# Side-chain requirements at a CARDB domain surface: variants of a 65-residue minibinder

The target was a CARDB domain-containing protein from Methanobacterium, and the binder was a 65-residue minibinder. Structures and outcomes alike were computed, not measured, so whether any of these designs binds is unknown.

Target sequence: MKATQTGPSTAKKGTSITINGSVTNHGSSAVADVKASGQDFIRNLGTLNPGQTQTFTYQVYIPTDKEVQADFGDNATVSNPLYIGGFAVTCTDSNGSIRTLNSNHLNINLS

Starting binder sequence: SKLYFSFNGGPIFEILEAEVEEDDLGVLTYYLRSVEPDSEYIEEMVIKVSKKGKIHVFEHKEYPQ

Modelled complex:
């Protein structure tokens, strides 16, 4: 099993961006109940047969400095580059064991 | 003995070291040294959680073990 995500290399504060997720079963057995999850999304990807890939998208809102200051104090600013954590994948293998893996993270340069 | 965390369903980290402090606004600051499963990199993060539950990563670094 492998999980990856891609997104824009640059973005503006106060906008939403689209992240593309991908999950591939590189194993020799099917995996069931494949689920991808992040902070504000869940995607049920079902069963992945050997060699099968499923894709999905999700949205991330980039806060403004004013929004970050409202939540975290007058000294706070949006980090640049912005760290976007990976998503987690859970699945059930052919033995009935639950498996978990992470996708890569992203760093986005803010303009 | 291993501790793990994720950000509301996001990636799963093994925690190596953690400190937390709270300010007068009720904002929690986490200073984390962690590693992802099967990674050769250690990650260091500064994460704040507001009183309303907003989460933002203010610093992120990674380096090889």

## The site and the starting interface

The target site combined a helical patch (Val68, Asp71, Phe72), strand residues including Ser37, Tyr83 and Thr100, and loops carrying Gln39, Ser79, Gly85 and Gly86. Phe72 and Tyr83 offered aromatic surface, while Asp71 supplied a negative charge.

The binder met this surface mainly with its strands. On strand 2, Pro11 packed on target Gly85, Gly86 and Asn102, and the backbone of Ile12 hydrogen-bonded to Asn102. On strand 5, Phe58 packed on Val68, Phe72 and Ala76, while Val57 and His60 lay against Tyr83. Strand 4 placed Lys48 and Ser50 by Phe72. Between strands, Asn8 and Gly9 reached Gln39 and Ser37, and Glu36 hydrogen-bonded to Asn102. Each variant below carried its changes on the running best, which at first was the starting design.

## Around Tyr83, Asn102 and Asp71

The first variant carried Phe13Tyr, on binder strand 2. The change was predicted to be tolerated, with affinity about level with the starting design. Phe13 had only grazed target Tyr83; Tyr13 formed a side-chain hydrogen bond to it. The added polar contact may have been offset by other small costs, though the contacts do not show which. The starting design remained the running best.

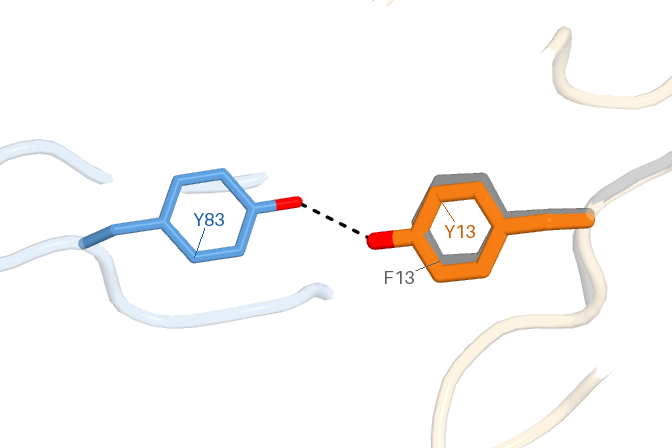
Close-up of Phe13Tyr beside target Tyr83, with the old side chain in gray, the new one in orange and the target residue in blue. In every panel, a dashed line is a polar contact in that particular model; the description keeps to bonds found in a majority of the models.

The next variant combined Glu36Tyr, in a loop, with Lys54Tyr, on strand 5. Together they were predicted to be severely damaging, and the starting design was kept. Glu36 had hydrogen-bonded to target Asn102, and Lys54 had packed on Asp71. The new complex could not be modelled reliably, so its contacts cannot be read. Losing a positive charge near Asp71 may have contributed, but the pair was not separated and neither change can be blamed alone.

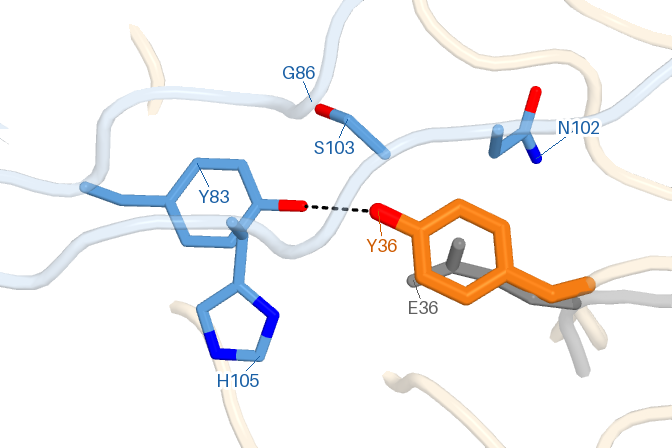
Close-up of Glu36Tyr, drawn with target Tyr83, Gly86, Asn102, Ser103 and His105.

Ile55Leu, on strand 5, was then made in the starting design. It ranked about the same, leaving the running best as it was. Ile55 had made only glancing contact with target Gln39 and Phe72, and Leu55 kept just the slight touch on Phe72. Exchanging one aliphatic side chain for another of equal size probably altered little at such a marginal contact.

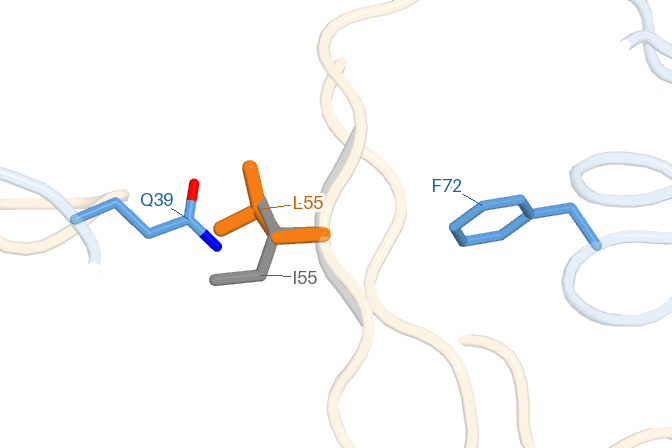
Close-up of Ile55Leu with target Gln39 and Phe72.

Val57Ala, also on strand 5, followed. It was predicted to diminish binding, and was not carried forward. Val57 had packed on target Tyr83 while its backbone hydrogen-bonded to Ser79. Ala57 retained both contacts, and Glu36 additionally came to pack on Asn102. The likeliest reason is size: alanine offers less nonpolar surface to the tyrosine than valine does.

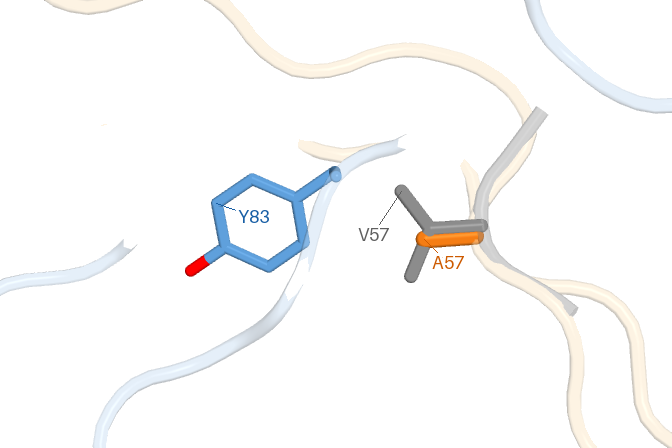
Close-up of Val57Ala against target Tyr83.

## The strand 2 edge at Gly86

Pro11Ala changed the strand 2 residue lying against the Gly85–Gly86 loop. It was predicted to boost binding and became the running best. Pro11 had packed on target Gly85, Gly86 and Asn102. Ala11 gave up the Gly85 contact but gained a backbone-to-backbone hydrogen bond with Gly86, while neighboring Ile12 lost its packing on Thr100. Proline's ring restricts backbone hydrogen bonding, so relief from that limit may explain the gain.

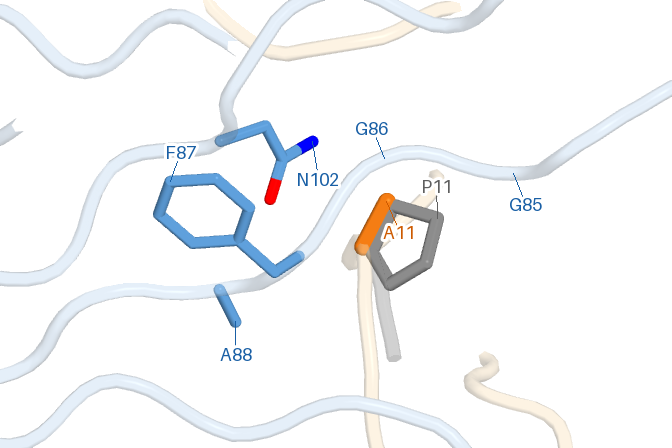
Close-up of Pro11Ala with target Gly85, Gly86, Phe87, Ala88 and Asn102.

With Ala11 in place, Ala11Asp was tested at the same position. It ranked worse, so alanine stayed. Asp11 kept the backbone hydrogen bond with Gly86 and the packing on Gly86 and Asn102, and added Gly85 packing and a side-chain hydrogen bond to the Gly86 backbone. Asn8 also gained a hydrogen bond to the Tyr83 backbone. More contacts thus accompanied a poorer prediction; the cost of burying a charge is one possible reason.

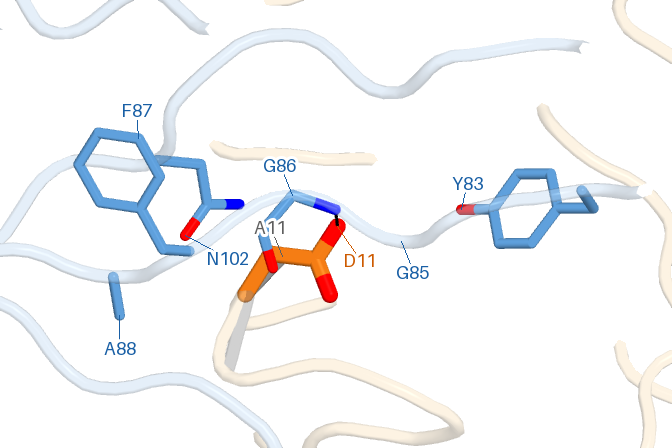
Close-up of Ala11Asp with target Tyr83, Gly85, Gly86, Phe87, Ala88 and Asn102.

Ala11Gly removed the side chain at this position altogether. Predicted affinity was lower, and Ala11 was again retained. The backbone hydrogen bond with target Gly86 survived, but the packing on Gly86 and Asn102 disappeared. Gains elsewhere, including a Gly9 backbone hydrogen bond with Gln39, an Asn8 side-chain hydrogen bond to the Tyr83 backbone and Ile12 packing on Thr100, did not compensate. The missing methyl group, and glycine's greater flexibility, may account for the loss.

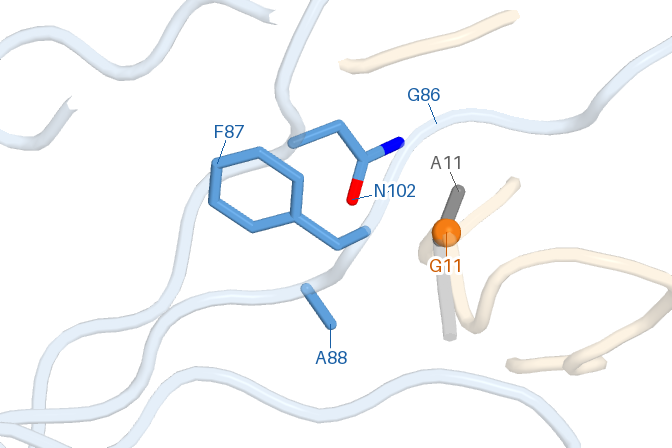
Close-up of Ala11Gly with target Gly86, Phe87, Ala88 and Asn102.

## Strands 1 to 4

Phe7Leu, on strand 1, was made in the Pro11Ala design. Its predicted affinity was essentially unchanged, and the running best stood. Phe7 had only brushed target Gln39, and Leu7 had no lasting contact with the target. With so little to lose at the interface, a neutral result was unsurprising.

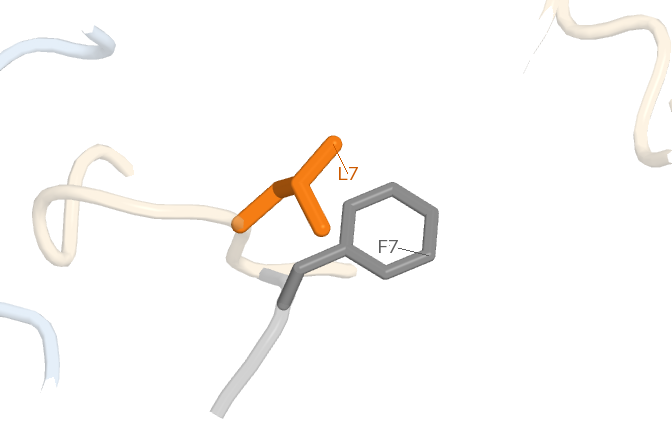
Close-up of Phe7Leu, where no target residue is close enough to be drawn.

Tyr30Phe, on strand 3, removed a hydroxyl group. It was predicted to be tolerated without any clear gain, so it was not adopted. Neither Tyr30 nor Phe30 held a stable contact with the target, which fits the lack of effect.

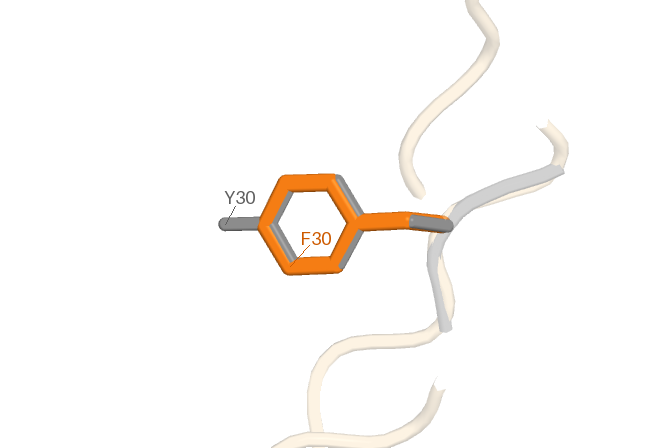
Close-up of Tyr30Phe, where no target residue is close enough to be drawn.

Ile12Pro placed a proline on strand 2, next to Ala11. The change was predicted to be damaging, and Ile12 was kept. The backbone of Ile12 had hydrogen-bonded to target Asn102; Pro12 made no lasting contact. Ala11 shifted its backbone hydrogen bond from Gly86 to Asn102 and lost its packing, while Asn8 came to pack on Gly38. Proline's limited backbone hydrogen bonding probably disrupted this edge.

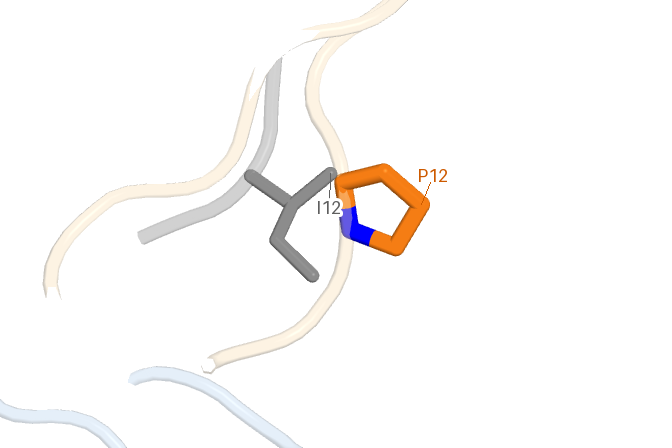
Close-up of Ile12Pro, with the old binder laid onto the new pose and no target residue close enough to be drawn.

Phe13Tyr was then repeated, this time with Ala11 beside it. It again ranked about the same as the running best, which did not change. As before, a glancing contact with target Tyr83 became a side-chain hydrogen bond. The added polar contact brought no predicted benefit in either background, and the contacts do not explain why.

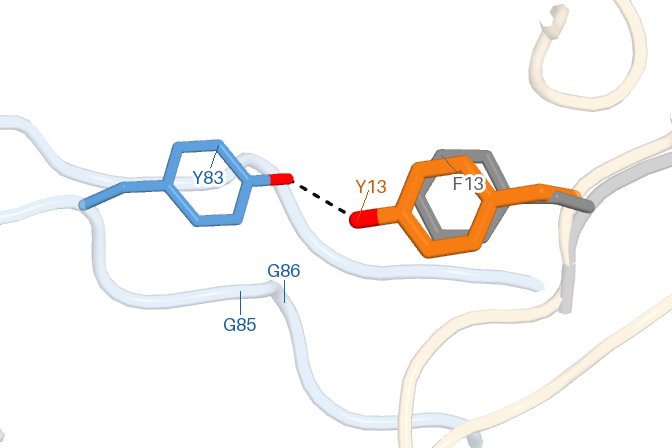
Close-up of Phe13Tyr in the Ala11 background, with target Tyr83, Gly85 and Gly86.

The next variant joined Phe7Leu with Met45Phe, on strand 4. The pair was predicted to be advantageous, and both changes were carried forward with Ala11. Leu7 now packed on target Gln39, and Phe45 occupied the place on Tyr83 that Met45 had held, although the Val57 backbone lost its hydrogen bond to Ser79. Phe7Leu alone had been neutral, so the gain appeared to need Met45Phe, alone or in combination. An aromatic ring facing Tyr83 is a plausible contributor.

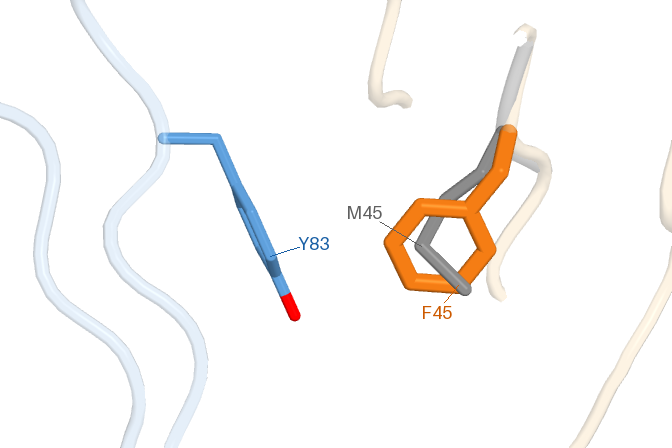
Close-up of Met45Phe against target Tyr83.

## Strand 5 and the Phe72 patch

Phe58Ser replaced the large aromatic side chain on strand 5 with a small polar one. It ranked far worse, and Phe58 was retained. Phe58 had packed on target Val68, Phe72 and Ala76; Ser58 kept only a backbone hydrogen bond to Ser79. Lys54 gained a salt bridge with Asp71 and Val57 regained its backbone hydrogen bond to Ser79, but His56 lost its side-chain hydrogen bond to the Ser79 backbone. Loss of the nonpolar packing is the likeliest cause.

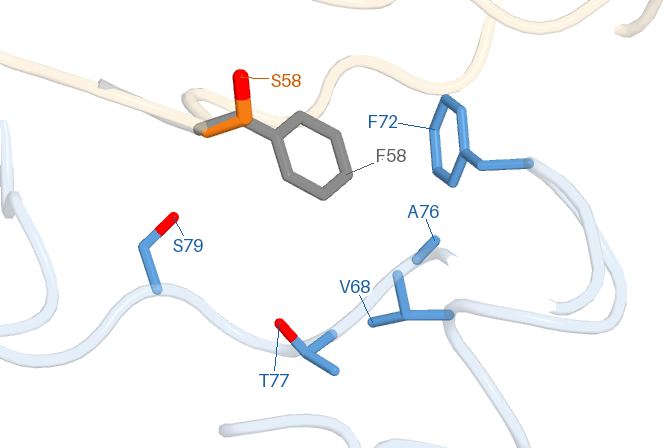
Close-up of Phe58Ser with target Val68, Phe72, Ala76, Thr77 and Ser79.

Ile55Thr returned to the strand 5 position where leucine had been neutral. This variant ranked better and became the running best, adding Thr55 to Leu7, Ala11 and Phe45. Residue 55 itself touched target Phe72 only slightly before and after. Elsewhere, Leu7 came to pack on Tyr83 and His56 on Val78. Those additions may have helped, but the direct contacts of Thr55 do not explain the improvement.

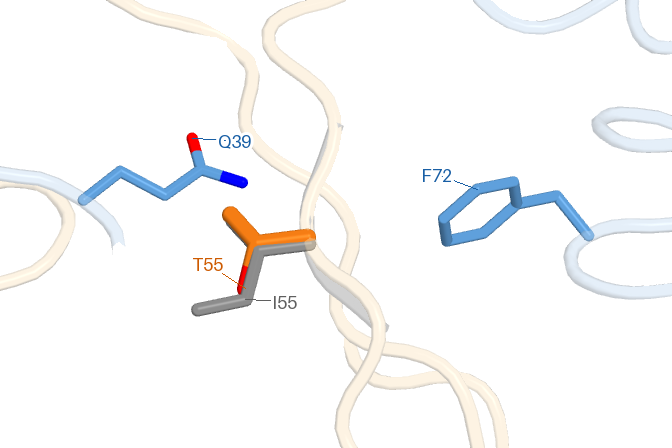
Close-up of Ile55Thr with target Gln39 and Phe72.

A further variant paired Phe58Tyr with His60Phe, both on strand 5. Together they were predicted to diminish binding, and neither was adopted. Tyr58 lost the packing on target Val68, Phe72 and Ala76, kept its backbone hydrogen bond to Ser79, and gained a side-chain hydrogen bond to the Thr77 backbone. Phe60 packed on Tyr83 and His105, just as His60 had. The lost nonpolar packing at position 58 is a likely factor, though the two changes were not tested apart.

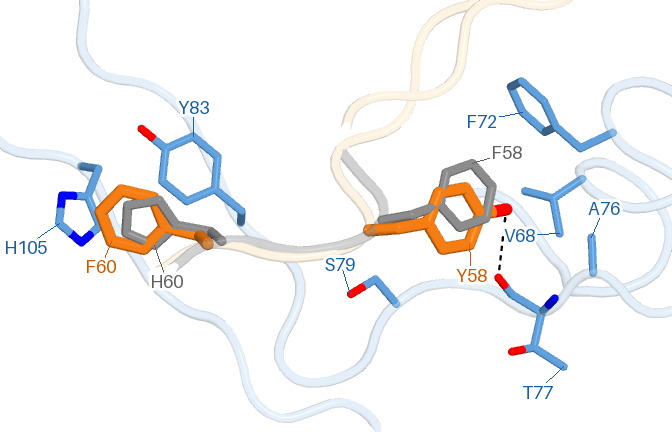
Close-up of Phe58Tyr and His60Phe with target Val68, Phe72, Ala76, Thr77, Ser79, Tyr83 and His105.

## Position 11 beside Gly86 and Phe87

Ala11Val enlarged the side chain on strand 2. It was predicted to be severely damaging, so Ala11 was kept. Val11 preserved the backbone hydrogen bond with target Gly86 and the packing on Gly86 and Asn102, and even added packing on Phe87. However, Ile12 lost its backbone hydrogen bond to Asn102, and His56 no longer packed on Val78. The bulkier side chain may have been too large for this edge.

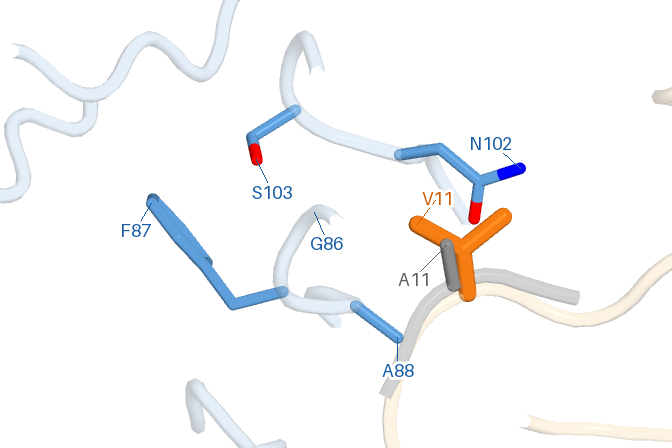
Close-up of Ala11Val with target Gly86, Phe87, Ala88, Asn102 and Ser103.

## The resulting design

The overall best was the design carrying Phe7Leu, Pro11Ala, Met45Phe and Ile55Thr. It was predicted to bind far better than the starting design, with a confidently modelled interface.

Final binder sequence: SKLYFSLNGGAIFEILEAEVEEDDLGVLTYYLRSVEPDSEYIEEFVIKVSKKGKTHVFEHKEYPQ

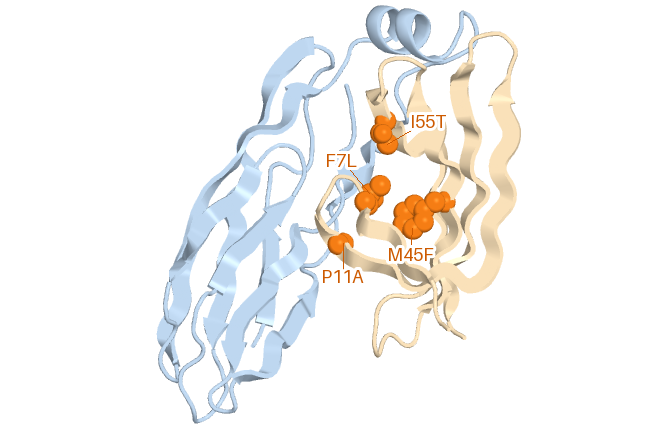
The whole final complex, with the target in pale blue, the binder in pale orange and the side chains that differ from the start shown as orange spheres.

## What this target wants from a binder

The predictions favored a small nonpolar residue at binder position 11, against target Gly86 and Asn102. Alanine outranked proline, glycine, aspartate and valine there, even though some of those made more contacts. Position 12 was best left free of proline, consistent with a role for its backbone hydrogen bond to Asn102.

At position 58, the predictions favored phenylalanine, which filled the patch formed by Val68, Phe72 and Ala76. Serine was strongly disfavored; tyrosine also looked unpromising, but was tested only alongside His60Phe. Around Tyr83, valine was preferred to alanine at position 57, and phenylalanine at position 45 was promising, with the caveat that it arrived together with Leu7.

Threonine was favored at position 55 for reasons its own contacts left unclear. Positions 13 and 30 tolerated either phenylalanine or tyrosine. Replacing Glu36 and Lys54 together with tyrosines is best avoided, though which residue matters more remains open. Across the site, the predictions rewarded fit over contact number: an added hydrogen bond did not reliably improve a variant, and lost nonpolar packing often accompanied a worse one.